Antibody variants against a Microbacterium DUF2470 domain-containing protein

Our target was a DUF2470 domain-containing protein from Microbacterium: MTLHFEADVVHAVLAHLNDDHAEASRAIVHAFADATASDVSMVGLDGDGGDWEYTDAAGDVVHTRIPWPHEVTERDEVRDTFDALHARARERLGGRPHSR

The starting antibody Fv was: VH: EVQLVQSGAEVKKPGSSVKVSCKASGGTFRLSSISWVRQAPGQGLEWMGGILPFNRQTNYAQKFQGRVTITADESTSTAYMELSSLRSEDTAVYYCARRPLDLPNQPPSWGQGTLVTVSS VL: NFMLTQPHSVSESPGKTVTISCTRSSGSIGDGAVYWYQQRPGSAPTTVIYRNNQRPSGVPDRFSGSIDSSSNSASLTISGLKTEDEADYYCQSYDSSVDSVVFGGGTKLTVL

Modelled complex:
């Protein structure tokens, strides 16, 4: 069923993704939750999906959950799955993939 | 109590290599982001590359691609940076910097620096 | 693939306030967390601000960090300047497109 990770691992992954990949989280939330979202941050994850918070157009803090494209069964898969979700978000928003 | 202790100063000849170590204490080493940064005399900070021991991801600045190798040994909580084909312009203080990702209230910490002098 | 631009030097008198800017050349300043480092002559850098606006334990509350999306910049503000604040200051962020750290060029603060 759903794989859950140890709390210190989740904190480290969230810290890395929020600090260094904030643009990806905005794209994911814009594509799959709310195109007007601001102040987007990732607040949780497990083997089935990620959890984000954002501020909507009315100024309210909203919590949303977005499933991974594929179930994650190993910790090592989280970054690749996050990148895959980001790629899906960019396609939905009409973005083009960059070389490399 | 998070501390980074680097290996001692080195004097090297052009064309040789240097390997600098950075031993971490405190926190969880594998859940840290570790960077290597150098500073030539009178110059600013220049990022060389880094490693996430968590998933063994290494990234190198384009300028150093092919000359720098960064590794980590989780069993000793030690990161290494090796720079090859040394030139006189590689004379600098080399720093390691650690960001403990599992400790959100802990800022990045810096090692004391390792002076590498490249002279004929 | 962006640069962070800082003023080369700033100066101000003790007791006054100084702001050091860090302007991102492309993409949004909000795309990566911003860090500020202080480096006194002959010493290793130390962190004075992390994750945009967080102060490490032991850093006085007269140091503050902020983000301004309209100018695409981060700022380090030091109020109540003391002579001990005389140092070089560097901003840093992360370029997720190439998984690389970017440093600003550094700012020399003189307190006279």
């Amino acid at each position: 069923m759903t794989l859950h990770f140890e709390a210190d691992v989740v904190h480290a992954v969230l810290a890395h993704l929020n600090d260094d990949h904030a643009e990806a989280s905005r794209a994911i939330v814009h594509a799959f939750a709310d195109a007007t979202a601001s102040d987007v941050s990732m607040v949780g994850l497990d083997g089935d999906g990620g959890d984000w918070e954002y501020t909507d157009a009315a100024g309210d803090v909203v919590h949303t959950r977005i499933p991974w494209p594929h179930e994650v069964t190993e910790r090592d898969e989280v970054r690749d799955t996050f990148d895959a979700l980001h790629a899906r978000a960019r396609e939905r928003l009409g973005g083009r993939p960059h070389s490399r | 109590e998070v501390q980074l202790v680097q290996s001692g100063a080195e004097v090297k000849k052009p064309g040789s290599s240097v390997k600098v170590s950075c031993k971490a204490s405190g926190g969880t080493f594998r859940l840290s982001s570790i960077s290597w940064v150098r500073q030539a005399p009178g110059q600013g900070l220049e990022w060389m590359g880094g490693i996430l021991p968590f998933n063994r991801q290494t990234n190198y600045a384009q300028k150093f691609q092919g000359r720098v190798t960064i590794t980590a040994d989780e069993s000793t909580s030690t990161a290494y940076m090796e720079l090859s084909s040394l030139r006189s312009e590689d004379t600098a203080v080399y720093y390691c910097a650690r960001r403990p990702l599992d400790l959100p209230n802990q800022p990045p910490s810096w090692g004391q620096g390792t002076l590498v002098t490249v002279s004929s | 693939n962006f640069m962070l631009t800082q003023p080369h030097s700033v100066s101000e008198s003790p007791g006054k306030t100084v702001t050091i800017s860090c302007t991102r050349s492309s993409g949004s300043i909000g795309d990566g967390a911003v860090y500020w480092y202080q480096q006194r002559p002959g010493s290793a850098p130390t962190t004075v601000i992390y994750r945009n606006n967080q102060r490490p334990s032991g850093v006085p509350d007269r140091f503050s960090g902020s983000i301004d999306s309209s100018s695409n910049s981060a700022s380090l503000t030091i109020s109540g300047l003391k002579t001990e604040d005389e140092a070089d200051y560097y901003c840093q962020s992360y370029d997720s497109s190439v998984d690389s750290v970017v440093f600003g060029g550094g700012t020399k603060l003189t307190v006279l």

Every structure and binding effect here came from calculation, with nothing tested at the bench.

The first variant changed D to G at light position 99, numbering sequentially along each chain. This CDR-L3 aspartate had formed a salt bridge with target R79. Predicted binding was reduced, and the start remained the parent. The complex could not be modelled reliably, but losing the charge pair was a plausible cause.

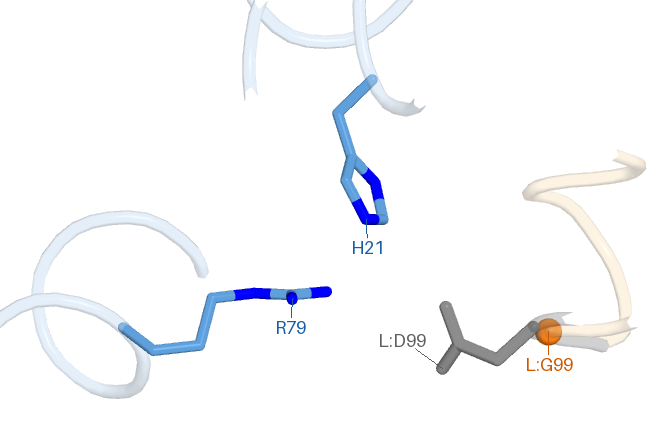
D to G at light position 99, with the old residue gray, the new one orange, and target H21 and R79 blue. The close-ups each come from a single predicted structure, whose polar contacts are dashed; the text counts only contacts that most of the models share.

Next came G to S at light position 32, in CDR-L1, where glycine had only grazed target D19. Predicted affinity was higher, and this became the parent. Serine made a hydrogen bond to the backbone of target D20, suggesting room for a small polar group.

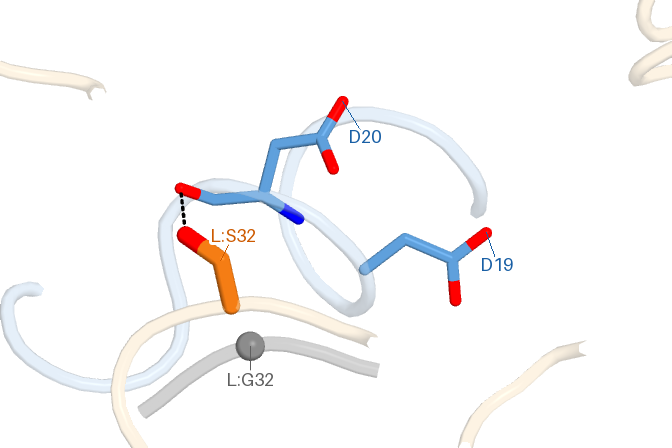
G to S at light position 32, with target D19 and D20.

In the same loop, G to K at light position 30 replaced a residue at the fringe of target A22 and R26. The result was a predicted gain, and the mutation was kept. Lysine only brushed those residues and target D39, while heavy P53 replaced heavy L52 against target H16. Attraction to D39 may have helped, though such faint contacts explained little.

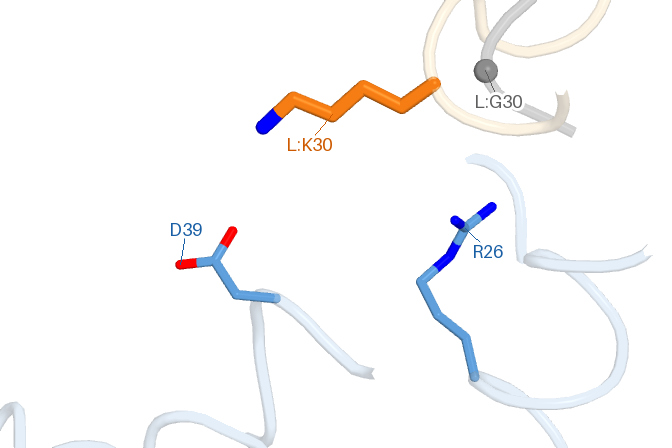
G to K at light position 30, with target R26 and D39.

Over in CDR-H1, the mutation was L to F at heavy position 31. Leucine had rested against target D8, V9 and A12. Predicted affinity was much lower, so leucine stayed. No dependable arrangement of the complex emerged; perhaps the rigid ring was too bulky for this helical surface.

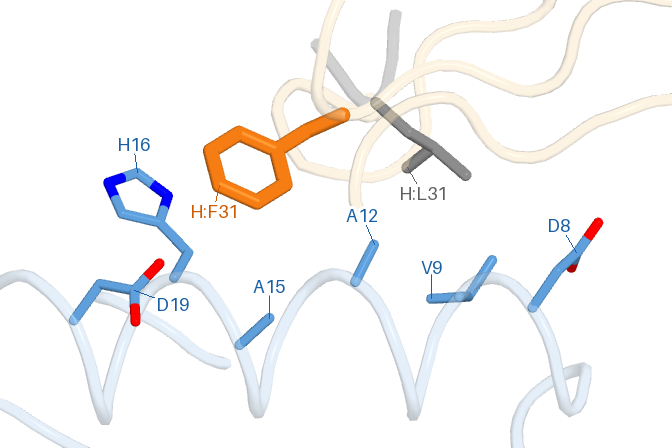
L to F at heavy position 31, with target residues including D8, V9 and A12.

Then came L to T at heavy position 101, in CDR-H3, where leucine had covered target A12, A15 and H16. The modelled interface deteriorated sharply, and the parent stood. Threonine reached only A12, and although heavy F54 picked up target L17, heavy L31 lost target V9. The shorter, more polar side chain probably left the helix poorly covered.

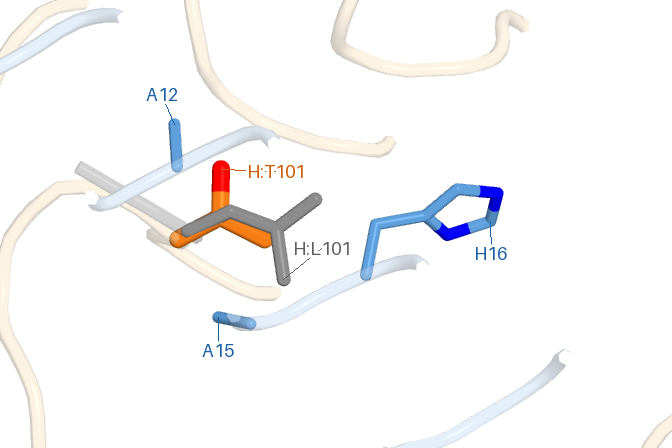
L to T at heavy position 101, with target A12, A15 and H16.

Another variant changed S to V at light position 32. In the current parent, serine made only glancing contact with target D19 and D20. The predicted loss was large, and serine was retained. The antibody could not be placed with confidence. Valine has a branched side chain and no hydroxyl, so it may have crowded these aspartates without offering a hydrogen bond.

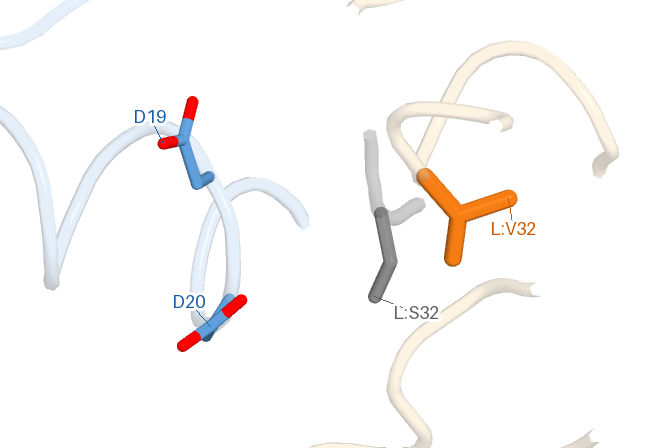
S to V at light position 32, with target D19 and D20.

Next door was A to S at light position 33. Alanine had lain against target D19, their backbones joined by a hydrogen bond. Predicted binding was essentially unchanged, and alanine stayed. Serine preserved both contacts and added a hydrogen bond to D19, while heavy P53 left target H16. The extra bond may only have repaid the cost of stripping water from the hydroxyl.

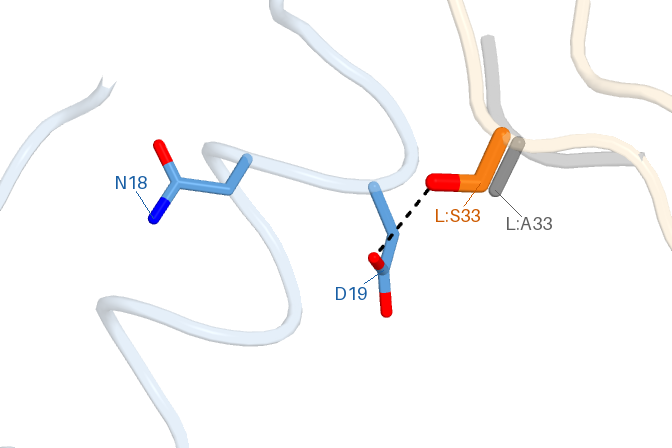
A to S at light position 33, with target N18 and D19.

Back in CDR-H3, L to T at heavy position 103 altered a residue with no consistent target contact. This was predicted to impair binding and was dropped. Threonine found no lasting partner either, and heavy L52 replaced heavy P53 on target H16. The contacts did not explain the loss, though loop shape might have mattered.

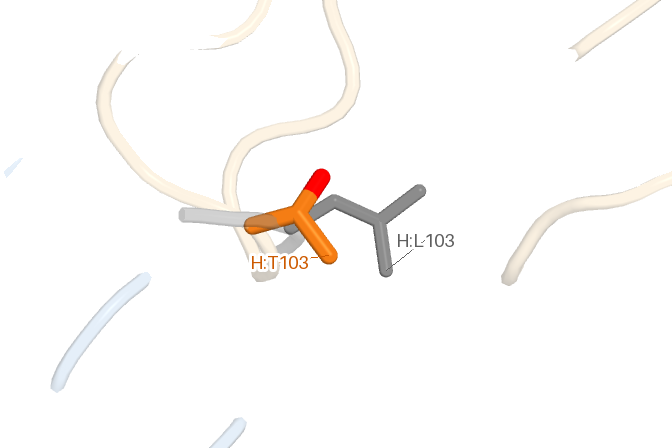
L to T at heavy position 103, with no target residue near enough to draw.

With R to S at heavy position 30, we returned to CDR-H1, where arginine had sat near target R75. Predicted binding was improved, making this the parent. Serine formed a hydrogen bond with R75, so the likely benefit was trading repulsion between positive charges for a compatible polar contact.

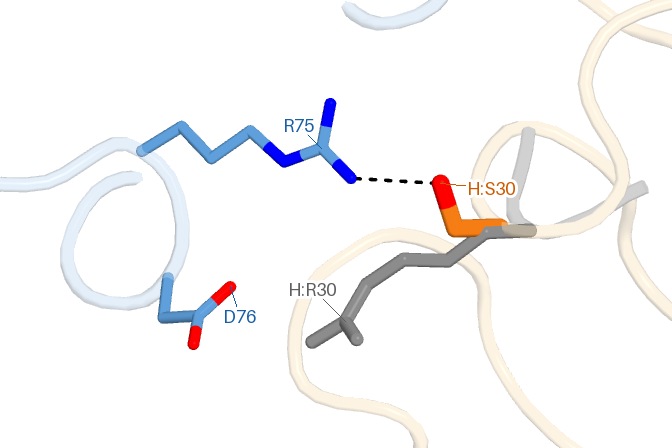
R to S at heavy position 30, with target R75 and D76.

The next mutation was D to L at heavy position 102, in CDR-H3. Aspartate had touched target D8, putting two negative charges together. Predicted binding was greatly reduced, and aspartate stayed. Leucine still touched D8, but heavy S30 lost its bond to target R75, heavy L31 lost target V9, and heavy L52 replaced heavy P53 on target H16. Aspartate may have supported the arrangement of the loops, outweighing any repulsion.

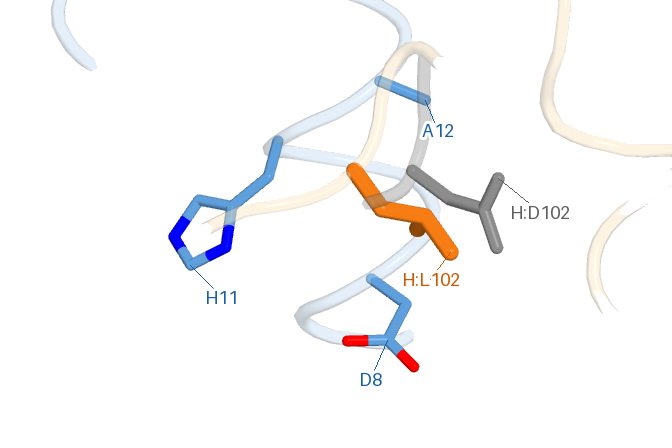
D to L at heavy position 102, with target D8, H11 and A12.

Beside it, L to R at heavy position 101 again replaced the leucine spanning target A12, A15 and H16. Predicted affinity was far lower, and the variant was set aside. Yet arginine touched A12 and H16, hydrogen-bonded to H16 and formed salt bridges with target D19 and D20, while heavy N55 met target D76. Like threonine, it lost A15, suggesting that snug nonpolar coverage mattered more than added charge pairs.

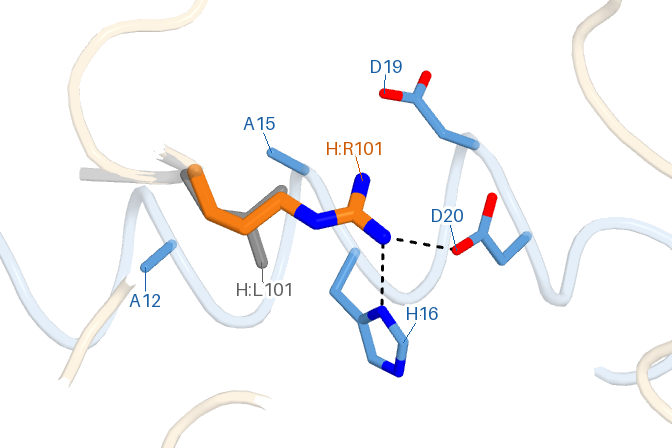
L to R at heavy position 101, with target A12, A15, H16, D19 and D20.

In CDR-L1 came D to I at light position 31. Aspartate had made a salt bridge with target R26, a backbone hydrogen bond with target A22 and contact with target E23. The mutation was predicted to impair binding severely and was not kept. Only the E23 contact survived, and heavy S30 and P53 lost target R75 and H16, respectively. The charge pair had probably anchored the loop.

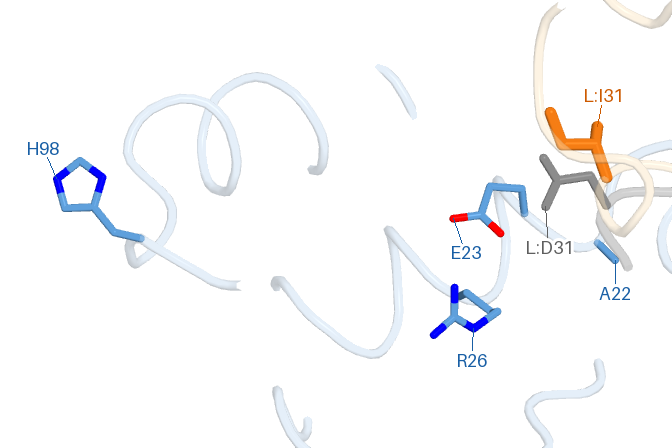
D to I at light position 31, with target A22, E23, R26 and H98.

Then L to R at heavy position 31 revisited the leucine lying on target D8, V9 and A12. A large predicted loss left the parent in place. Arginine kept D8 and A12, adding a salt bridge to D8, but lost V9 and approached the positive target R75, whose bond to heavy S30 disappeared. Heavy D102 also lost its proximity to D8. Taken with phenylalanine, this suggested a site suited to a leucine-sized nonpolar group.

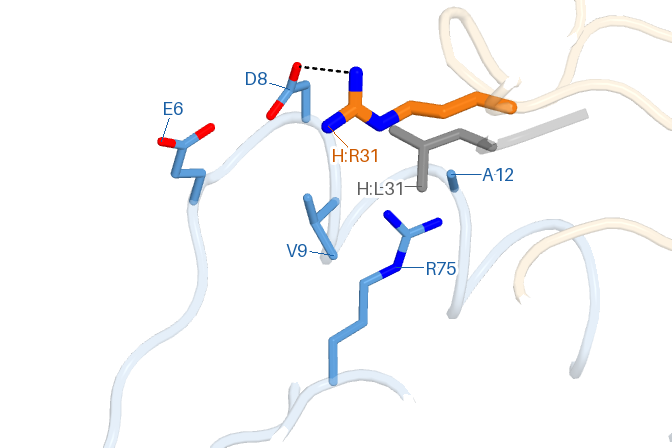
L to R at heavy position 31, with target E6, D8, V9, A12 and R75.

In CDR-H2, N to F at heavy position 55 replaced an asparagine that had skimmed target D76 and R79. The modelled interface improved, and this became the parent. The ring settled against target V13, H16 and R79. Heavy R56 gained a salt bridge with D76, heavy Q57 hydrogen-bonded to R79, and heavy L52 took over H16 from heavy P53 and F54, though heavy S30 lost its bond to target R75. The ring probably filled underused space and repositioned its neighbours.

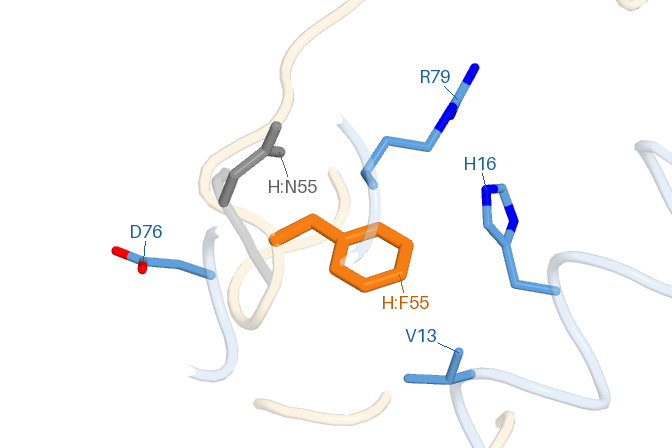
N to F at heavy position 55, with target V13, H16, D76 and R79.

On that parent, S to K at light position 32 changed the serine lightly touching target D19 and D20. The modelled interface deteriorated markedly, so serine remained. Lysine pressed against D20 and formed a salt bridge with target E23. As with valine, a larger side chain seemed to fit poorly, even with a complementary charge.

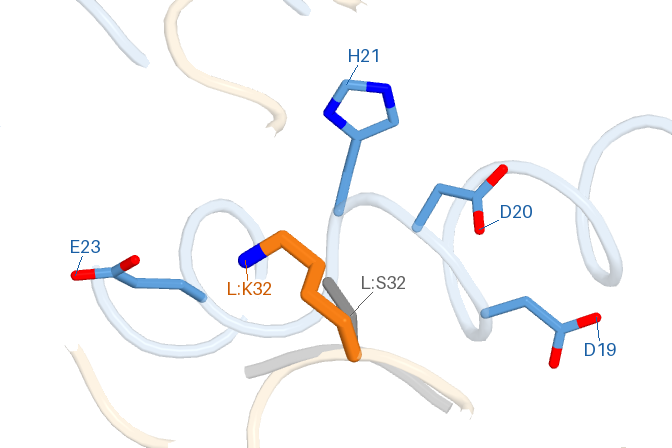
S to K at light position 32, with target D19, D20, H21 and E23.

Earlier in that loop, G to A at light position 27 altered a residue without a regular partner on the target. Predicted affinity was about level, and glycine stayed. Alanine made no persistent contact either, so its methyl group presumably lay outside the interface.

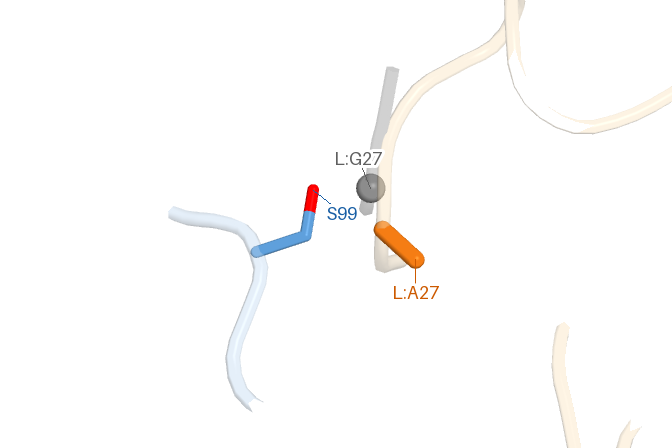
G to A at light position 27, with target S99.

The best design overall combined G to K at light position 30, G to S at light position 32, R to S at heavy position 30 and N to F at heavy position 55. Its predicted affinity was far higher than the start's, and its interface was modelled with confidence.

Its sequence was: VH: EVQLVQSGAEVKKPGSSVKVSCKASGGTFSLSSISWVRQAPGQGLEWMGGILPFFRQTNYAQKFQGRVTITADESTSTAYMELSSLRSEDTAVYYCARRPLDLPNQPPSWGQGTLVTVSS VL: NFMLTQPHSVSESPGKTVTISCTRSSGSIKDSAVYWYQQRPGSAPTTVIYRNNQRPSGVPDRFSGSIDSSSNSASLTISGLKTEDEADYYCQSYDSSVDSVVFGGGTKLTVL

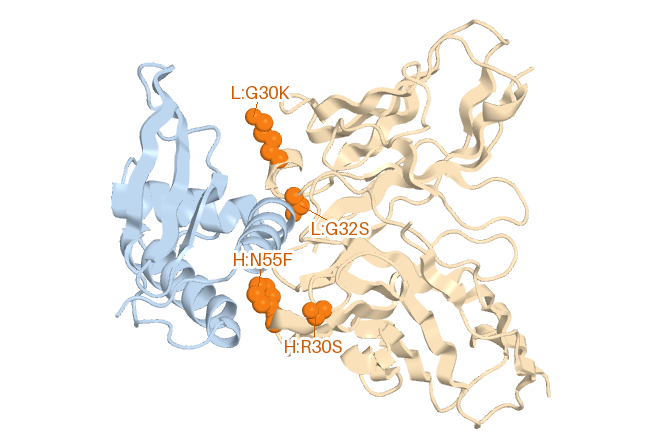
The whole final complex, with the target pale blue, the antibody pale orange and side chains differing from the start as orange spheres.

So what did this target want? The predictions favored nonpolar coverage of its helical surface from D8 to H16, with leucines at heavy positions 31 and 101 and phenylalanine at heavy position 55, alongside heavy L52 and F54. Around that patch they favored acidic residues, light D31 and D99, facing target R26 and R79. Light R51, heavy R99 and heavy R56 paired with target D19, D20 and D76, respectively, though none of these arginines was varied.

They also favored a small polar serine at light position 32, lysine at light position 30, and a neutral serine at heavy position 30 near target R75. They argued against enlarging light S32, trading the fitted leucines for bulk, polarity or extra salt bridges, and assuming that heavy D102 and L103 were dispensable because their contacts looked unhelpful or absent.